Biochemist: Which surface does this 90-residue minibinder cover on its target, a putative N-acetyltransferase 5 from Eimeriorina?

The target sequence: MVLLRPLTAADLHRLEAINSDSFTETFSSSFYFKYLSSWPELCFAAEAPDGALLGYIIGKVEGEGPEWHGHLTALSVAPEARGCGVASLLLQQLEAVCCCVYKCCFLDLFVRVSNFAAVCCYQKRGYRVHATNKGYYCGSEDALDMRLFFPANQLQQQQQQQQQQQQQQQQQQQQERGRRRKGKR

The starting binder: MEELNEKQVRLLEEAAEKSKNPKHRKLYQFYADYLQLKYANGNAAIYASAAENLIKKLNEIIDEEDEEVQELIEELIEASEEYLEIYRSQ

Predicted starting complex, target first:
Amino acid sequence: MVLLRPLTAADLHRLEAINSDSFTETFSSSFYFKYLSSWPELCFAAEAPDGALLGYIIGKVEGEGPEWHGHLTALSVAPEARGCGVASLLLQQLEAVCCCVYKCCFLDLFVRVSNFAAVCCYQKRGYRVHATNKGYYCGSEDALDMRLFFPANQLQQQQQQQQQQQQQQQQQQQQERGRRRKGKR
Amino acid sequence: MEELNEKQVRLLEEAAEKSKNPKHRKLYQFYADYLQLKYANGNAAIYASAAENLIKKLNEIIDEEDEEVQELIEELIEASEEYLEIYRSQ
Repeated sequence: MVLLRPLTAADLHRLEAINSDSFTETFSSSFYFKYLSSWPELCFAAEAPDGALLGYIIGKVEGEGPEWHGHLTALSVAPEARGCGVASLLLQQLEAVCCCVYKCCFLDLFVRVSNFAAVCCYQKRGYRVHATNKGYYCGSEDALDMRLFFPANQLQQQQQQQQQQQQQQQQQQQQERGRRRKGKR
Repeated sequence: MEELNEKQVRLLEEAAEKSKNPKHRKLYQFYADYLQLKYANGNAAIYASAAENLIKKLNEIIDEEDEEVQELIEELIEASEEYLEIYRSQ
């Protein structure tokens, strides 16, 4: 019954209704446009068959080498659709694209240290606490930096780094041998 | 639809192998992986949106490629349009 589709600019006026809780601030229009233009493949909407917007997720990728990763920037589910598996469907999509298409080493997110239910849900999905960001939430509450690792992609990145180092060493050794032979002939 | 997915992925991977432009090679491999993932997940709406975006991107870059890659791109666009035609008819 829940249909997944790309999040689009046409959806932006509908997000405020989903983010209507007292401490859920809507990001600026330019913030959402940046994500939709830069990472459209990491922005999804969950929709009822009648077209009602049930929830959405937005993410990005950033970093280099072992720090190449995805980031869950926002995940929100309409109050009337909570408890129906909407968040899990949206998360599964973001995780799959980060893992299998972007080949990320990990996917991270921030969550309030006091939000024990969310922390527990992420831990059950395989996320682990990596760090604590002091005062992240308006200077008054810390955030947990939680990460889901993709070990196969980490191994591929490590192997590519080893191959690059070997090639650089071989090129340097060949250049040194060439200079010595040319100079001592 | 499976045959069209396989054709699109094959053409994308071949273009990624033959293109001399590193940015374009990443684009082709990205869409090969993305279309394969979304087809396997049975997400037709996301697949169709990806095919539309792919056609737009291919039309933007085709003139920057060698003739061999241009022929792959033309075939890829045709296969992507055929997919969209079938999808929209449902």

Structural biologist: It spans two neighbouring patches. Binder helix 2 lays F30, D33, Y34, L37 and K38 along a target helix bearing Q93, A96, V97, V101 and Y102, and also reaches E41 in a target loop. Binder helix 3 sets I46 and S49 against the target's strands, around L4, R5, P6 and F44. All structures and outcomes here are computed, with no measurement behind them.

Biochemist: Each candidate is compared with the template, meaning the best binder so far. Is the predicted effect of L37F on affinity enhancing, neutral or detrimental?

Structural biologist: Strongly detrimental. The leucine rests on the target's A96 and V97, and with phenylalanine no reliable pose emerges. The rigid ring may fit poorly between the helices.

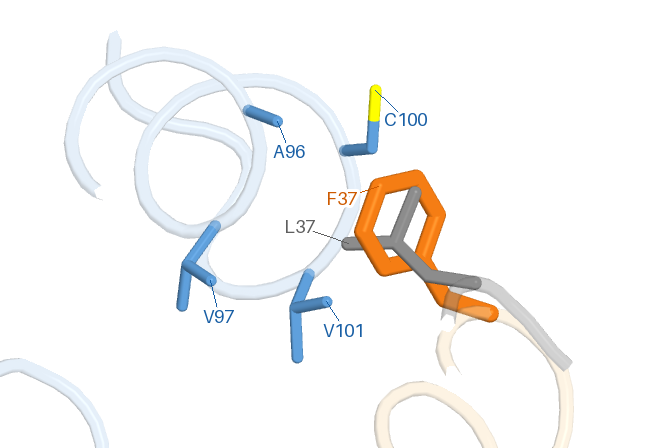
L37F beside target A96, V97, C100 and V101, with the old side chain gray, the new one orange and target residues blue. Only one of the repeated predictions is pictured each time, with dashes for its possible hydrogen bonds; the text follows the consensus of the predictions, so the two can differ.

Biochemist: True or false: the candidate with D33I and S49F is predicted to bind less tightly than the template.

Structural biologist: True, far less. In the template, D33 touches target V101 and S49 touches target P6, but this candidate cannot be placed with confidence. A ring replacing the small serine could crowd that proline, though either change might be responsible.

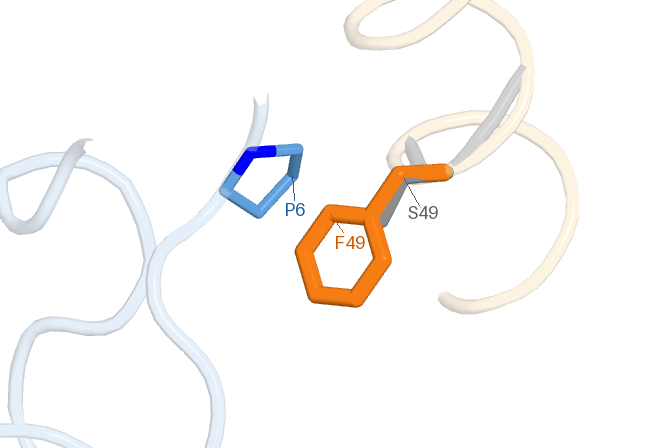
S49F near target P6, with the candidate laid onto the template's pose.

Biochemist: In deciding what to keep, should we expect D33Y with N43L to bind worse?

Structural biologist: Yes, much worse, with no dependable pose. Tyrosine replaces the aspartate beside target V101, and leucine replaces a loop asparagine that grazes target L4 and Q93. Both make small polar side chains more hydrophobic, and their effects cannot be separated.

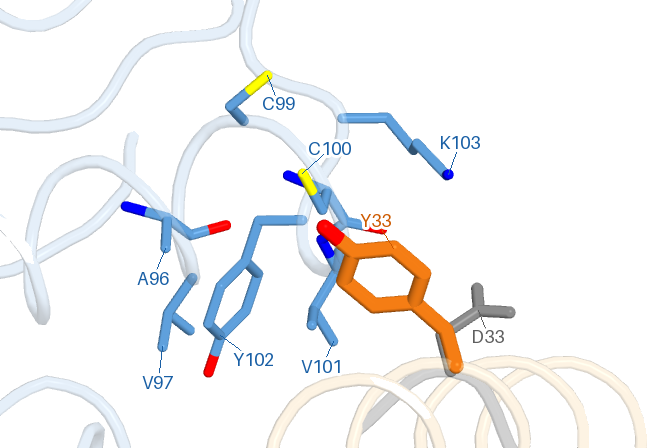
D33Y overlaid on the template's pose, with target A96, V97, C99, C100, V101, Y102 and K103.

Biochemist: Does L37M bind more tightly or more loosely in the model?

Structural biologist: Neither; it does about as well, so the template stays. Methionine keeps the contacts with target A96 and V97 and adds V101, suggesting that a flexible chain fits where a ring struggles. Elsewhere, gains and losses may cancel: binder Y31 gains a hydrogen bond to target E41, for example, while binder K38 loses its bond to target Q93.

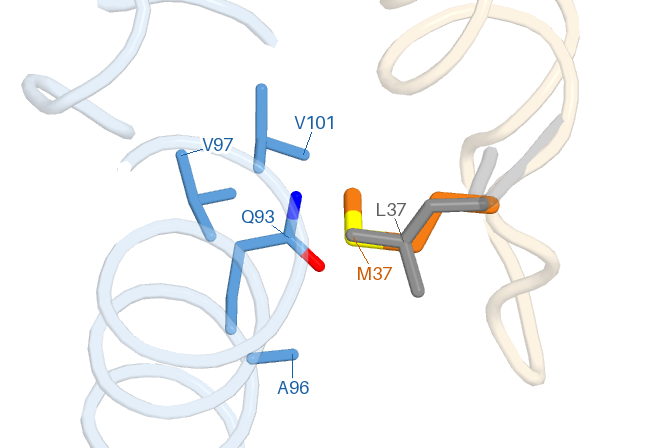
L37M with target Q93, A96, V97 and V101.

Biochemist: After Y31K and I46A, is the binder predicted to attach better?

Structural biologist: No, far less well, and its placement becomes uncertain. Binder Y31 only brushes target E41, whereas I46 nestles among target L4, R5, P6 and F44. Alanine probably leaves that patch underfilled, although the lysine may contribute too.

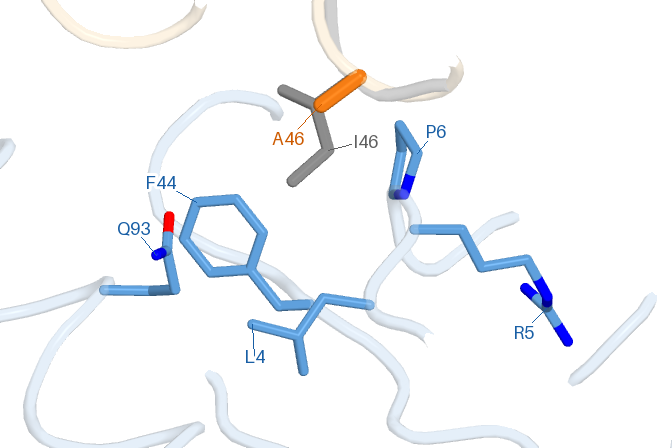
I46A superimposed on the template's pose, with target L4, R5, P6, F44 and Q93.

Biochemist: Is F30S expected to increase affinity?

Structural biologist: No, a large decrease is expected. Phenylalanine lies against target E41, V101 and Y102, while the serine candidate finds no convincing pose. A small polar side chain presumably covers too little of that surface.

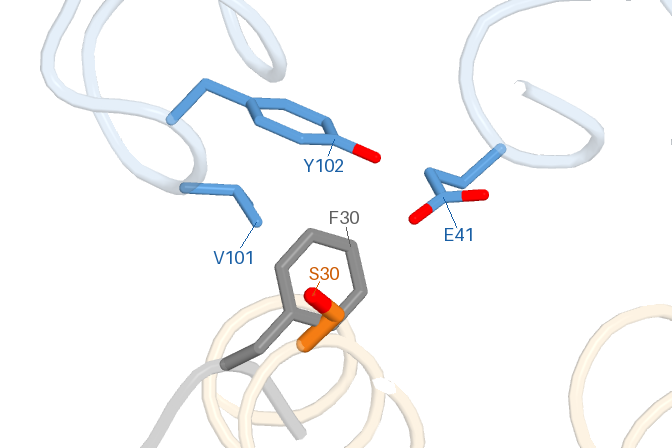
F30S with target E41, V101 and Y102.

Biochemist: How would you classify the computed effect of I46V on affinity?

Structural biologist: Very detrimental. Valine is just one carbon smaller, yet the complex is no longer reliably placed. That suggests isoleucine's full reach matters against target L4, R5, P6 and F44.

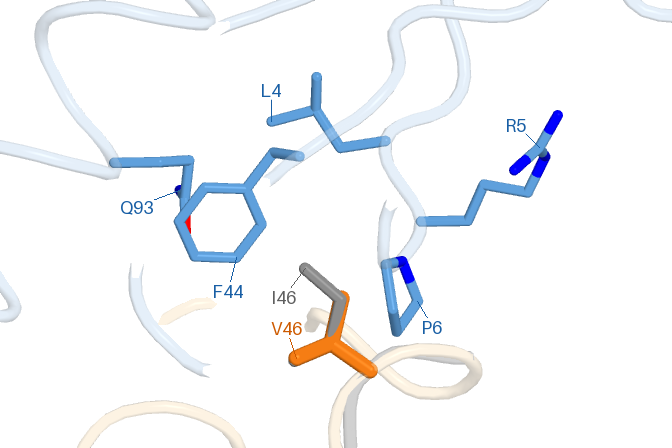
I46V laid onto the template's pose, among target L4, R5, P6, F44 and Q93.

Biochemist: True or false: F30Y weakens predicted binding.

Structural biologist: True, and by a lot. The ring that meets target E41, V101 and Y102 gains only a hydroxyl, but no trustworthy pose remains. Taken with serine, this hints that the position dislikes polar groups, though the added length could also matter.

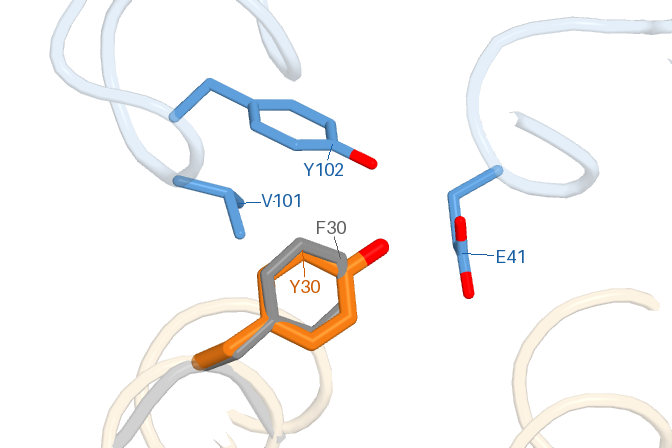
F30Y overlaid on the template's pose, beside target E41, V101 and Y102.

Biochemist: Should we expect K38F to bind worse than the template?

Structural biologist: No, it should bind better, and it becomes the template. Lysine's hydrogen bond to target Q93 gives way to a ring lying against target F44 and V97. Burying those hydrophobic side chains, one from each patch, plausibly outweighs the lost polar contact.

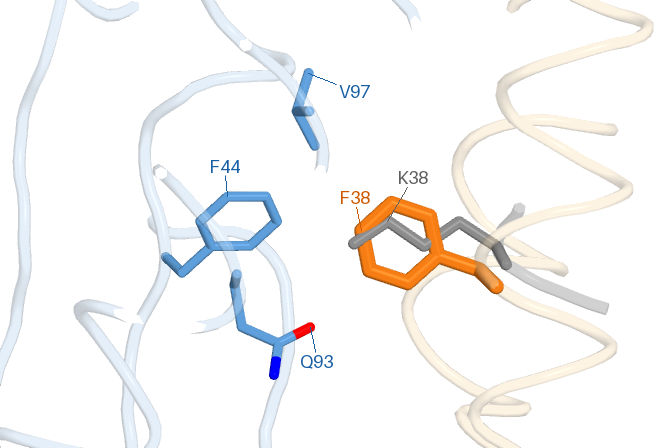
K38F with target F44, Q93 and V97.

Biochemist: With F30I and A45M added, is modelled binding tighter or looser?

Structural biologist: Tighter, so both join K38F in the template. Isoleucine keeps target V101 and Y102 but leaves E41, while methionine touches target R5 as alanine does. Binder K26, Y31 and F38 gain contacts with target W68, E41 and Q93 respectively, and binder L37 eases off target A96 and V97. Helix 2 may be settling differently, but neither change can take the credit alone.

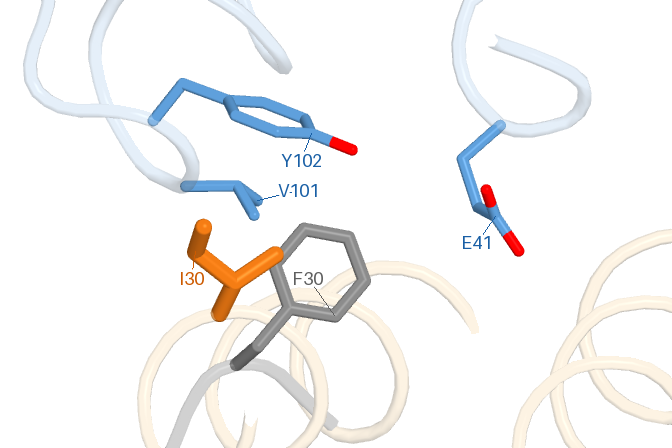
F30I with target E41, V101 and Y102.

Biochemist: After Y34F and N43Q, does the binder attach better in the prediction?

Structural biologist: No, less well. Position 34 keeps its packing and adds target Y102, but loses its hydrogen bond to the backbone of target E41. Binder N43, which in this template bonds to the backbone of target L4, becomes a glutamine that bonds to target Q93 instead. Losing either backbone anchor could hurt.

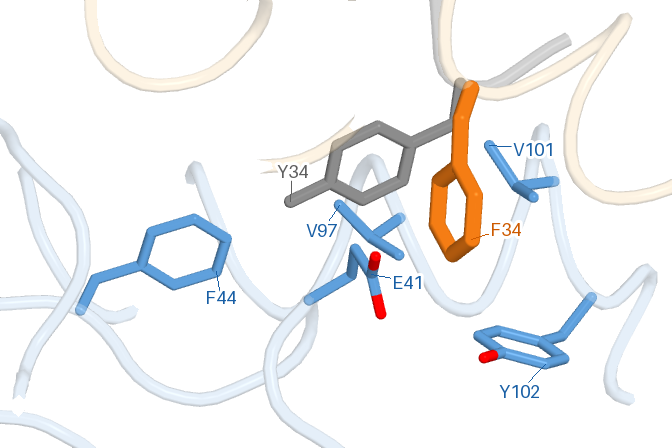
Y34F with target E41, F44, V97, V101 and Y102.

Biochemist: Is an increase in affinity expected from D33G?

Structural biologist: No, a steep decrease. Aspartate leans on target V101, which glycine hardly reaches, and binder N53 loses its hydrogen bond to target E41. Glycine also tends to destabilize helices, so it may loosen helix 2.

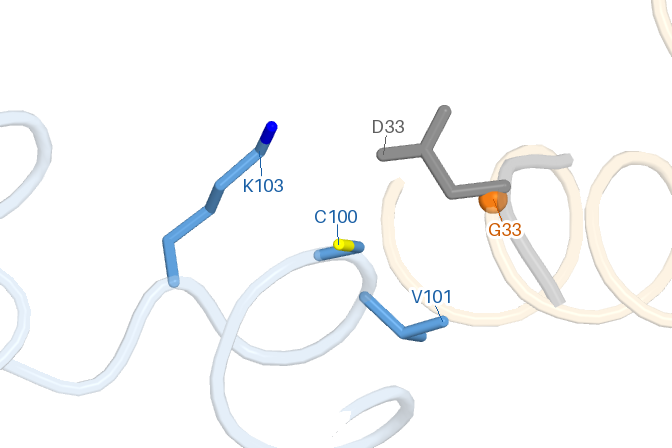
D33G with target C100, V101 and K103.

Biochemist: Is I30H enhancing, neutral or detrimental for predicted affinity?

Structural biologist: Detrimental. Histidine retains target V101 and Y102 and adds a hydrogen bond to target E41. However, binder Y31 loses its own bond and packing with that glutamate, and binder K26 leaves target W68. The new bond seems to displace an existing one.

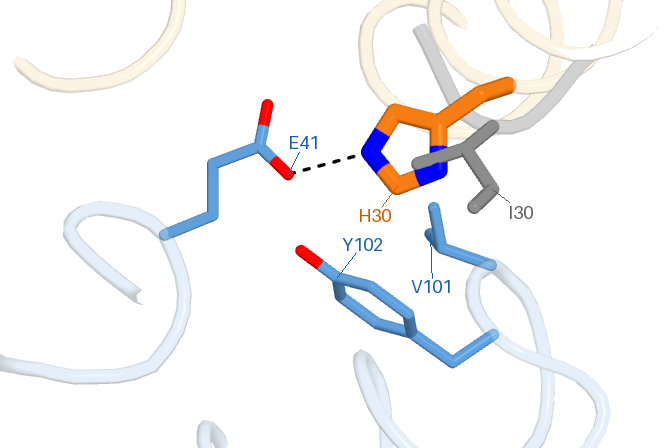
I30H with target E41, V101 and Y102.

Biochemist: True or false: the A40K candidate is computed to bind less tightly.

Structural biologist: False; binding comes out roughly equal, and the change is not kept. Neither side chain has a lasting contact with the target. A salt bridge appears between binder K57 and target E41, without evident benefit.

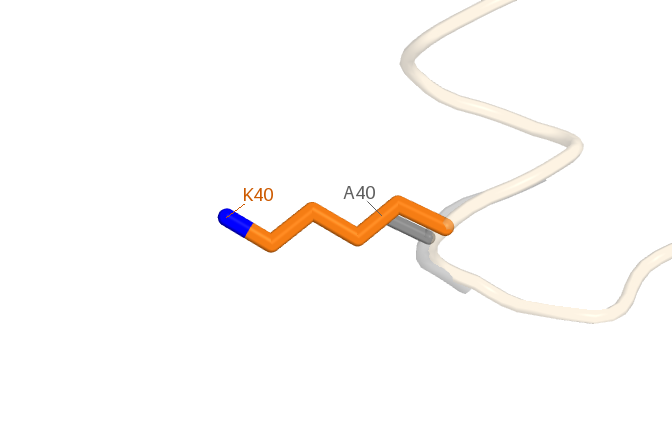
A40K, with no target residue close enough to be drawn.

Biochemist: Should I30H combined with L37F be expected to bind worse?

Structural biologist: Yes, far worse than the template. Histidine again bonds to target E41, and phenylalanine presses on target A96, C100 and V101, where leucine only skims the helix. Meanwhile binder K26 and D33 lose their packing, and binder Y34 its backbone bond. Since histidine alone costs less, the ring probably adds harm by disturbing its neighbours.

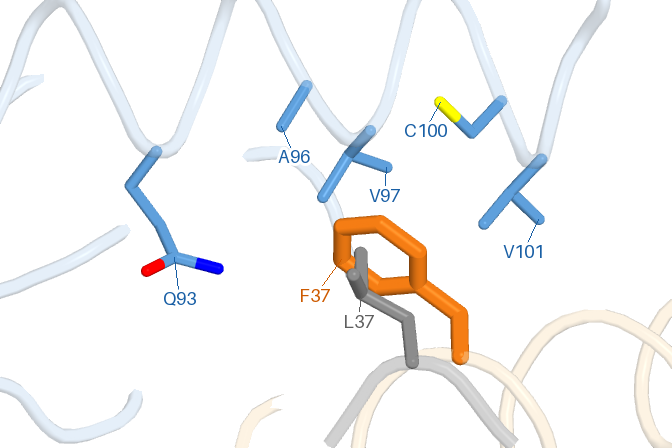
L37F with target Q93, A96, V97, C100 and V101.

Biochemist: Does Y34F alone make predicted binding tighter or looser?

Structural biologist: Much looser. The ring still meets target E41, V97 and V101, but without the hydroxyl it cannot bond to the E41 backbone. Binder Y31 and N53 also lose contacts with that glutamate, so the hydroxyl may organize a small network.

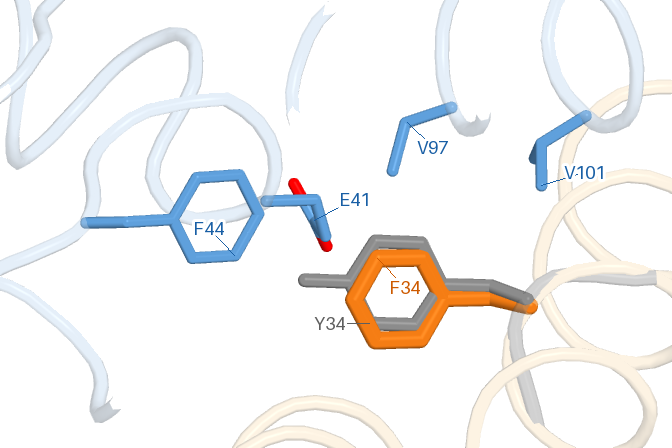
Y34F with target E41, F44, V97 and V101.

Biochemist: And after N43Q alone, does the modelled binder attach better?

Structural biologist: No, much less well. The longer amide trades the backbone of target L4 for target Q93, while binder K26 and I30 lose target W68 and V101 respectively. Asparagine's length apparently suits the backbone bond. The contacts do not explain why Y34F and N43Q each fare worse alone than together.

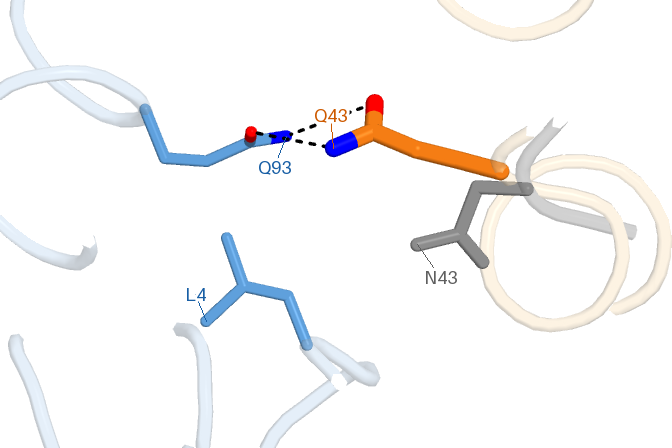
N43Q with target L4 and Q93.

Biochemist: Which design is best overall?

Structural biologist: The template carrying F30I, K38F and A45M. It is predicted to bind far better than the start, with a confidently modelled interface.

Its sequence: MEELNEKQVRLLEEAAEKSKNPKHRKLYQIYADYLQLFYANGNAMIYASAAENLIKKLNEIIDEEDEEVQELIEELIEASEEYLEIYRSQ

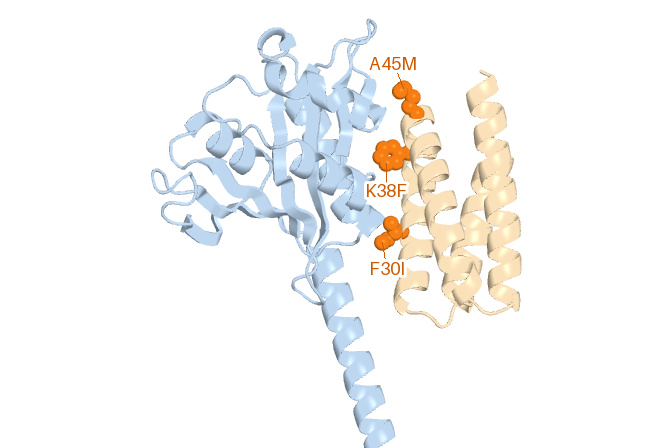
The whole final complex, target pale blue and binder pale orange, with side chains that differ from the start as orange spheres.

Biochemist: So what does this target want from a binder?

Structural biologist: The predictions favor closely fitted hydrophobic side chains: binder I46 on the target's strands, F38 across target F44 and V97, and I30 against target V101 and Y102. The support for I30 is shared with binder M45, beside target R5. They also favor hydrogen bonds to the target's backbone, from binder Y34 to target E41 and from binder N43 to target L4, with binder Y31 and N53 further engaging that glutamate.

On the binder, they favor keeping aspartate at 33 and leucine or methionine at 37. They argue against shortening 46, polar side chains at 30, glycine at 33, phenylalanine at 37, removing the hydroxyl at 34 and lengthening the amide at 43.